Student: The target is an XRE family transcriptional regulator from Paenibacillaceae.

Target sequence: MLGERIRETRKRNQMNQTEFSQLIGVSQGTLSELEQNKYNPSLETILAIIKVFNVNATWLLFGDVANKDGILELAEELNKVELLLVNGFRMLSIRDQREIMNIIKLKNS

Starting minibinder: SSEDEENEEKIEIFKMLYENADSSPEAAALLKEGTKLLLLDAVENGVKSPSLKRLVEFAINAYLDYERRRQ

Predicted complex (target, then binder):
């Protein structure tokens, strides 16, 4: 459910609820209730999670993961190694994503 | 405006899909896919009007309420 994926996003970024809630613009108490599926988040909260933490929108809201059919449609120009790279990148913390992009930038300089 | 009227009509469509989602697999699929399209557009282009915000929020809430009922 959505609340579990919000919590997973927070834990992947190694944050407590106070830190995470401040970055997405809600109170810690509101975040706790969202993670327990007690309330639906506002659109602003959903968008903040997606944009601040670079989270896949359809995974967050629907729990969709790349499957065989979805992978084939999205990856018609990607090989297996490139697909592993993209999928692995999406599961990293925002900090680790930035580190990977910096390494790529250095190798291309 | 014309956009506002279109968004209000879409809210009524999502309401009908939500009301029928428990009894119609087709309505449930359209609710999910329609909500997905609205969310992806909101992510890419932002939500620039109050009527679009109401539409996107209605669709998201309808889908999440439907999903919760199935749990």
């Amino acid at each position: 459910m959505l609340g579990e994926r919000i919590r997973e996003t927070r834990k992947r970024n190694q944050m407590n609820q106070t830190e995470f809630s401040q970055l997405i613009g809600v109170s810690q108490g509101t975040l706790s209730e969202l993670e327990q599926n007690k309330y639906n988040p506002s659109l602003e909260t959903i968008l903040a999670i997606i944009k601040v933490f670079n989270v896949n929108a359809t995974w967050l809201l629907f729990g969709d993961v790349a499957n065989k059919d979805g992978i084939l449609e999205l990856a018609e120009e990607l090989n297996k190694v490139e697909l592993l790279l993209v999928n692995g990148f999406r599961m990293l913390s925002i900090r680790d994503q930035r580190e990977i992009m910096n390494i790529i930038k250095l190798k291309n300089s | 405006s014309s956009e506002d009227e279109e968004n209000e009509e879409k809210i009524e469509i999502f309401k009908m899909l939500y009301e029928n989602a428990d009894s119609s697999p087709e309505a449930a699929a359209l609710l999910k896919e329609g909500t997905k399209l609205l969310l992806l557009d909101a992510v890419e282009n932002g939500v620039k009007s109050p009527s679009l915000k109401r539409l996107v929020e209605f669709a998201i809430n309808a889908y999440l309420d439907y999903e919760r009922r199935r749990q």

Tutor: All structures and binding effects here are computed predictions, with no experiment to confirm them.

Student: What does K53R do?

Tutor: It is predicted to diminish binding. Lys53, on the binder's third helix, forms a salt bridge with target Glu44. Arginine keeps the positive charge, yet this candidate cannot be placed reliably on the target, which suggests that charge alone is not enough.

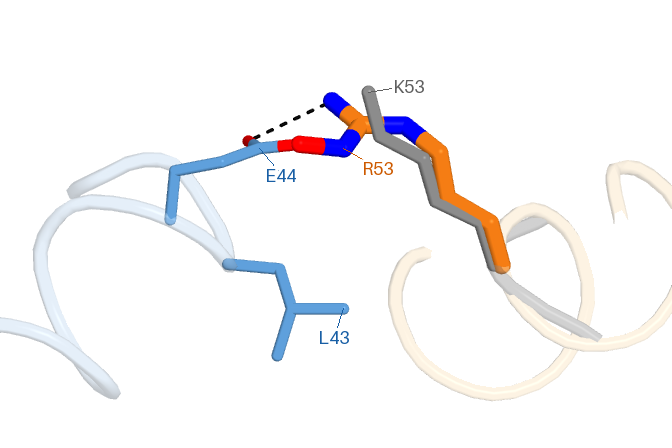
K53R is shown with the old side chain in gray, the new one in orange, and target Leu43 and Glu44 in blue. The close-ups each come from a single predicted structure, whose polar contacts are dashed; a bond that most other predictions lack is treated as absent in the text.

Student: What about E57D with L64R?

Tutor: The pair is predicted to diminish binding. On the third helix, binder Glu57 rests against target Leu43, near the like charge of Glu44, while binder Leu64 meets target Leu2, Asn40 and Leu61. A charged arginine may suit that largely nonpolar patch poorly, but the new arrangement is uncertain and neither edit is tested alone.

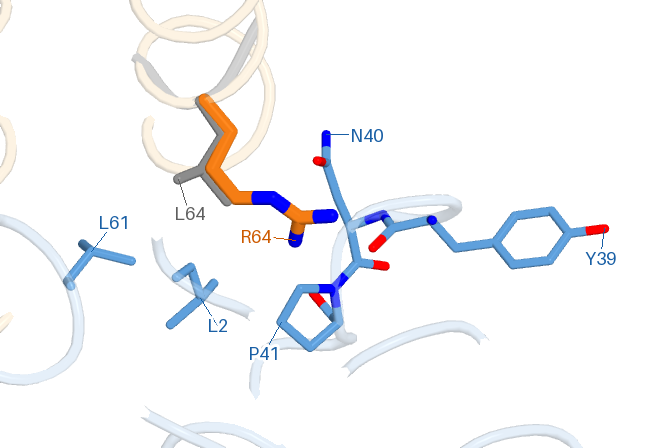
L64R is overlaid on the earlier design's pose, beside target Leu2, Asn40, Pro41 and Leu61.

Student: And K32M?

Tutor: Diminished binding is predicted. Lys32, on the binder's second helix, lies against target Phe62. Methionine has similar reach without the charge, but no dependable complex emerges to show what changes.

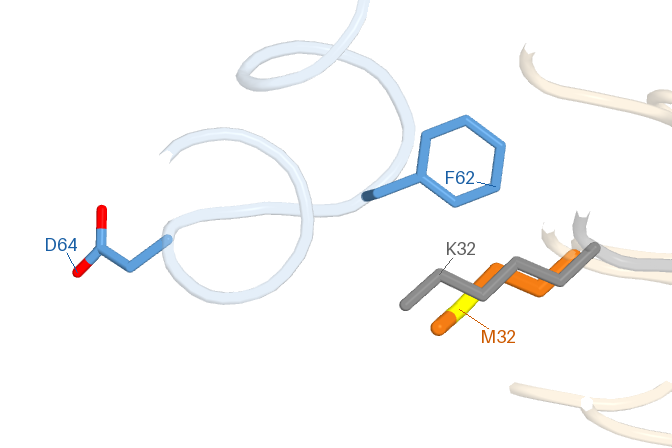
K32M appears with target Phe62 and Asp64.

Student: How do K32V and L40V fare together?

Tutor: They are predicted to diminish binding. From the second helix, binder Lys32 touches target Phe62, and binder Leu40 touches target Thr58. Valine is shorter and less suited to helices, either of which could matter, though the new contacts are unresolved.

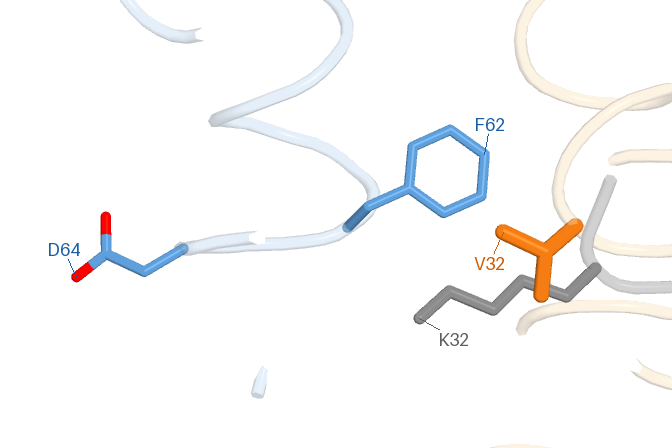
K32V is drawn near target Phe62 and Asp64.

Student: What happens with L39I and V43Q?

Tutor: This candidate is predicted to diminish binding. On the second helix, binder Leu39 sits against target Ala57 and Leu61, and binder Val43 against target Ile50. Altered branching or a polar amide might disturb this greasy surface, but the candidate's placement is too uncertain to say.

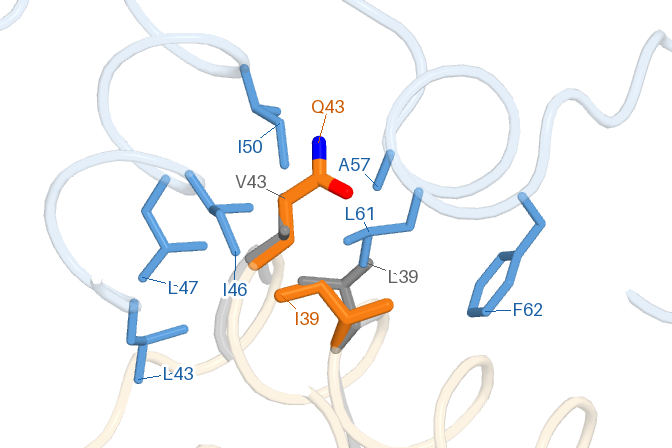
L39I and V43Q are shown with target residues including Ile50, Ala57 and Leu61.

Student: What about K36Q, N61A and D65E?

Tutor: Predicted binding is essentially unchanged, so the starting design remains the current lead. On the second helix, binder Gln36 keeps lysine's contact with target Phe62 and now hydrogen-bonds to target Thr58. Binder Glu57 also gains a bond to the backbone of target Leu43. However, binder positions 61, 65 and 68 lose their hydrogen bonds to target Asn40, and binder Leu40 leaves target Thr58. The gains and losses may cancel.

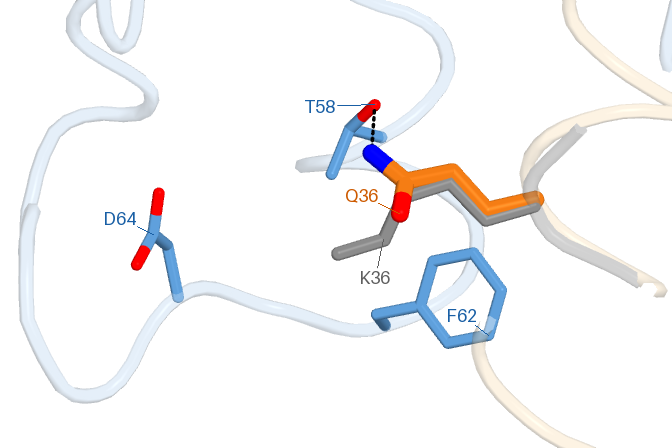
K36Q appears beside target Thr58, Phe62 and Asp64.

Student: And V56I with E57D?

Tutor: They are predicted to boost binding, and this candidate becomes the current lead. Binder Ile56 leans on target Leu43, as valine does. The shorter Asp57 hydrogen-bonds to that leucine's backbone and no longer crowds the negative charge of target Glu44. Binder Ile60 also reaches target Leu43, while binder Val43 and Val47 lose their packing against target Ile50 and Leu43, respectively. The backbone bond and reduced repulsion plausibly help, but isoleucine may contribute too.

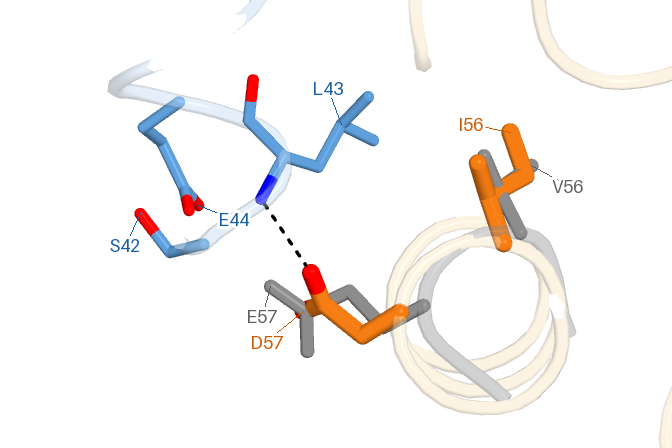
V56I and E57D are drawn with target Ser42, Leu43 and Glu44.

Student: What do I11A and A62S do?

Tutor: They are predicted to diminish binding sharply. Neither Ile11 on the binder's first helix nor Ala62 on its third has a steady target contact, and the candidate has no trustworthy docked position. The edits might weaken the binder's own fold.

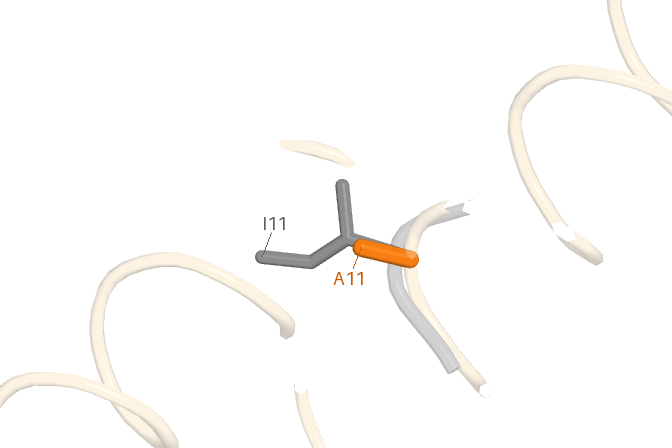
I11A is shown with no target residue close enough to draw.

Student: How about V43F, N61L and R68Q?

Tutor: Greatly diminished binding is predicted. In the current lead, binder Val43 only grazes target Leu47, Ile50 and Ala57. Binder Asn61 and Arg68 hydrogen-bond to target Asn40, and Arg68 also bonds to the backbone of target Asn37. Leucine's side chain cannot make such bonds, glutamine has less reach than arginine, and phenylalanine may be too bulky. Without a reliable complex, these remain possibilities.

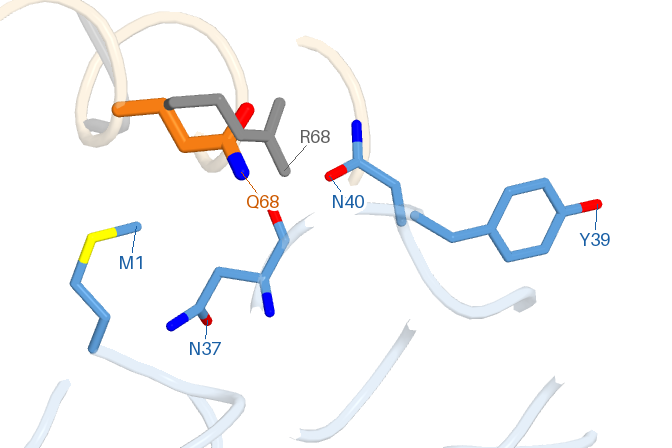
R68Q is superimposed on the earlier design's pose, near target Met1, Asn37, Tyr39 and Asn40.

Student: What about E5A, M16A and L37S?

Tutor: Together they are predicted to boost binding, and all three enter the current lead. Binder positions 5 and 16 lie on the first helix and 37 on the second. None steadily touches the target before or after, so contacts do not explain the gain.

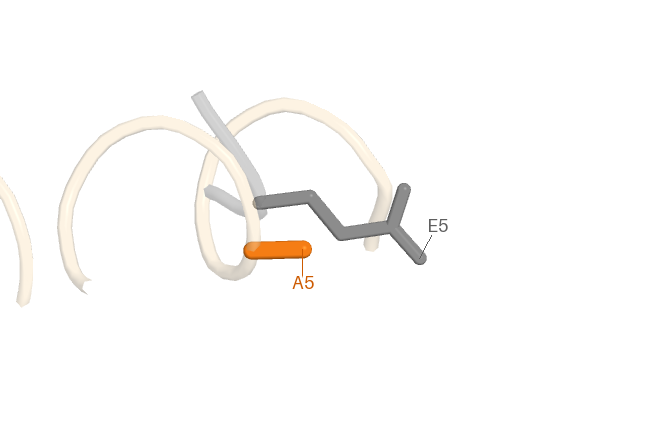
E5A is shown with no target residue within drawing range.

Student: And V43L with E67L?

Tutor: These are predicted to diminish binding greatly. Binder Leu43 now presses against target Leu47 and Ile50, and binder Leu67 trades glutamate's faint contact with target Leu61 and Phe62 for packing against target Met1. Meanwhile, binder Leu39 loses target Ala57. The new contacts may come at the expense of the existing fit.

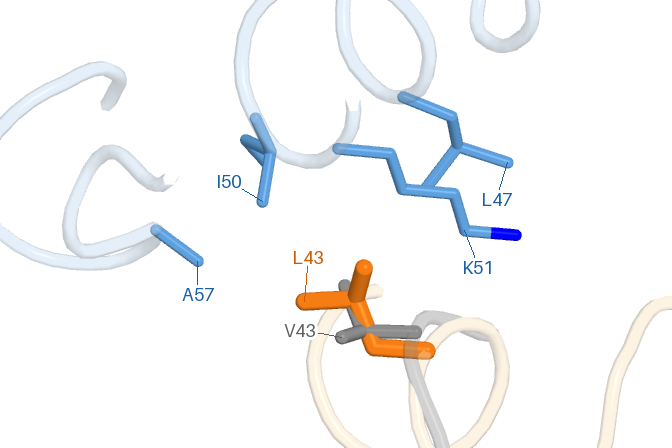
V43L appears with target Leu47, Ile50, Lys51 and Ala57.

Student: What does Y63N do?

Tutor: It is predicted to diminish binding substantially. Tyr63, on the binder's third helix, lies against target Phe62. Asparagine still touches that ring, and binder Val43 regains target Ile50, but a small polar amide is probably a poor substitute for a broad aromatic surface.

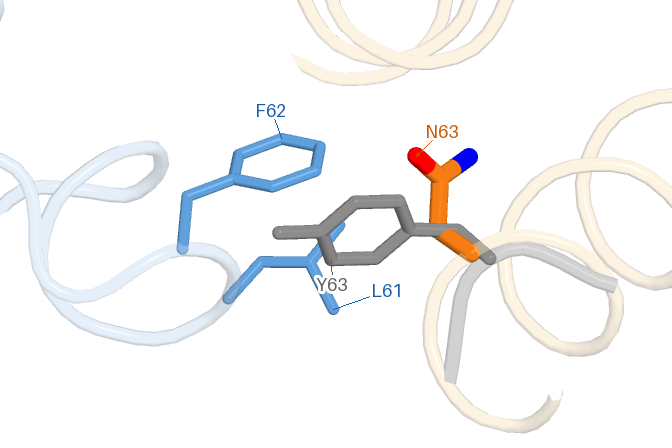
Y63N is drawn beside target Leu61 and Phe62.

Student: How do L64M and E67D fare?

Tutor: The prediction is steeply diminished binding. Like leucine, binder Met64 meets target Leu2, Asn40, Pro41 and Leu61, while Asp67 gives up only a glancing contact with target Leu61 and Phe62. Methionine's flexibility or aspartate's low helix preference could be costly, but the contacts explain little.

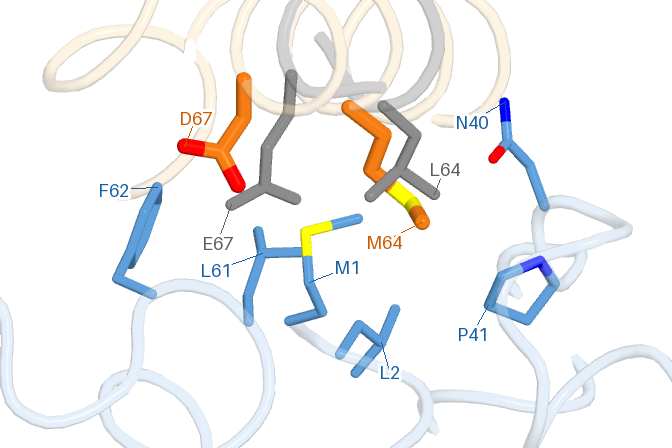
L64M and E67D are shown with target residues including Leu2, Asn40, Pro41 and Leu61.

Student: And K36P?

Tutor: That edit is predicted to diminish binding severely. Binder Lys36 rests on target Thr58 and Phe62, and with proline there is no credible bound arrangement. Proline lacks the backbone hydrogen that helical bonding needs, so it probably distorts the second helix.

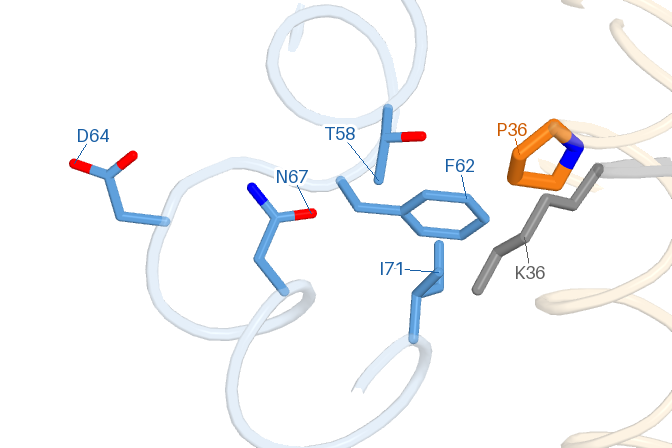
K36P appears near target Thr58, Phe62 and Asp64.

Student: What about F58V?

Tutor: It is predicted to boost binding and joins the current lead. Position 58 is on the binder's third helix, but neither phenylalanine nor valine makes a lasting target contact there. The benefit is presumably indirect.

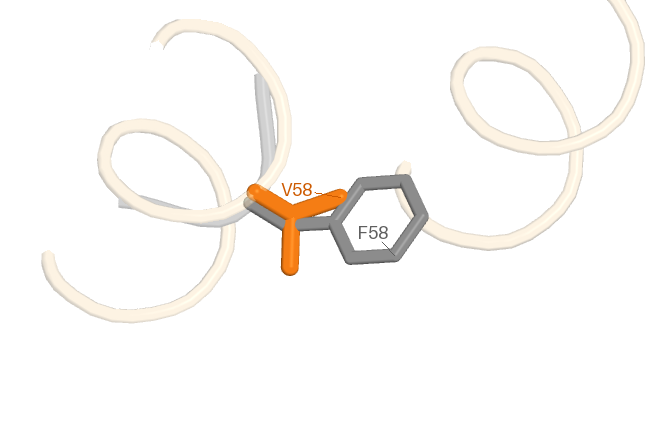
F58V is shown with no target residue near enough to include.

Student: What happens with T35Y, D57R and Y63F?

Tutor: They are predicted to diminish binding markedly. Binder Tyr35 keeps threonine's contact with target Phe62, but Phe63 loses that ring and Arg57 loses the backbone bond to target Leu43. Elsewhere, binder Leu40, Ala42 and Val43 gain packing, while Lys32, Leu39 and Ile60 lose target Phe62, Ala57 and Ile46, respectively. The interface seems to shift, and no single edit can be blamed.

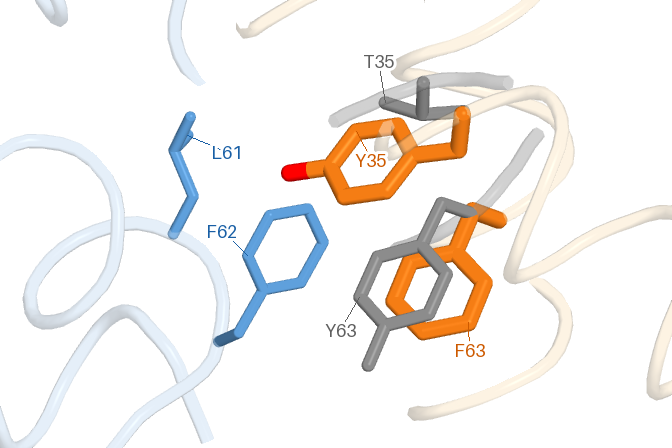
T35Y and Y63F are drawn with target Leu61 and Phe62.

Student: How about I60V with Y63V?

Tutor: Strongly diminished binding is expected. On the third helix, binder Ile60 covers target Leu43 and Ile46, and Tyr63 meets target Phe62. Smaller valines may leave gaps, although the modelled complex is too uncertain to show them.

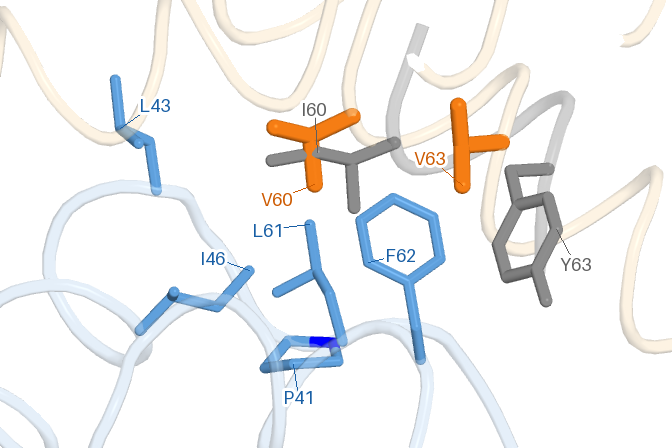
I60V and Y63V appear with target residues including Leu43, Ile46 and Phe62.

Student: And D57S?

Tutor: It is predicted to diminish binding greatly. Binder Ser57 only brushes target Leu43, without aspartate's backbone hydrogen bond. Binder Ile60 loses target Leu43, and binder Leu64 loses target Pro41. A new salt bridge from binder Lys32 to target Asp64 and packing of binder Val43 against target Ile50 do not compensate. This suggests that Asp57 helps seat the third helix.

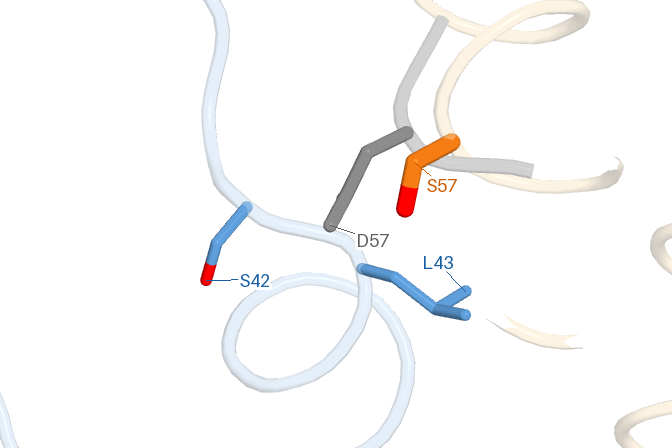
D57S is shown beside target Ser42 and Leu43.

Student: Which design comes out best overall?

Tutor: The one carrying E5A, M16A, L37S, V56I, E57D and F58V. Together these edits are predicted to boost binding greatly over the start, and the interface is modelled with confidence.

Final sequence: SSEDAENEEKIEIFKALYENADSSPEAAALLKEGTKSLLLDAVENGVKSPSLKRLIDVAINAYLDYERRRQ

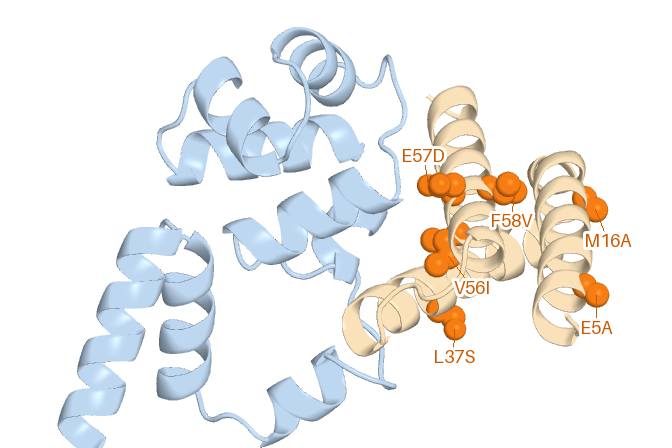
The whole final complex has the target in pale blue and the binder in pale orange, with side chains that differ from the start as orange spheres.

Student: What does this target want from a binder?

Tutor: The predictions favor nonpolar packing held in place by hydrogen bonds. On the binder's third helix, Ile56 and Ile60 cover target Leu43, with Ile60 also reaching Ile46, and Leu64 fits among target Leu2, Asn40, Pro41 and Leu61. On the second helix, Leu39 meets target Ala57 and Leu61. Target Phe62 is surrounded by binder Lys32, Thr35, Lys36 and Tyr63, where single edits favor lysine at 32 and the aromatic tyrosine at 63.

For polar contacts, they favor a short aspartate at binder position 57, bonded to the backbone of target Leu43. Binder Asn61, Asp65 and Arg68 bond to target Asn40, although one candidate trades those bonds for others at no clear cost.

They disfavor proline in the second helix and smaller polar replacements for Asp57 or Tyr63. Larger residues at binder position 43 also fare poorly, though always alongside other edits. Extra contacts alone do not ensure stronger predicted binding, and positions that never steadily touch the target can shift it either way.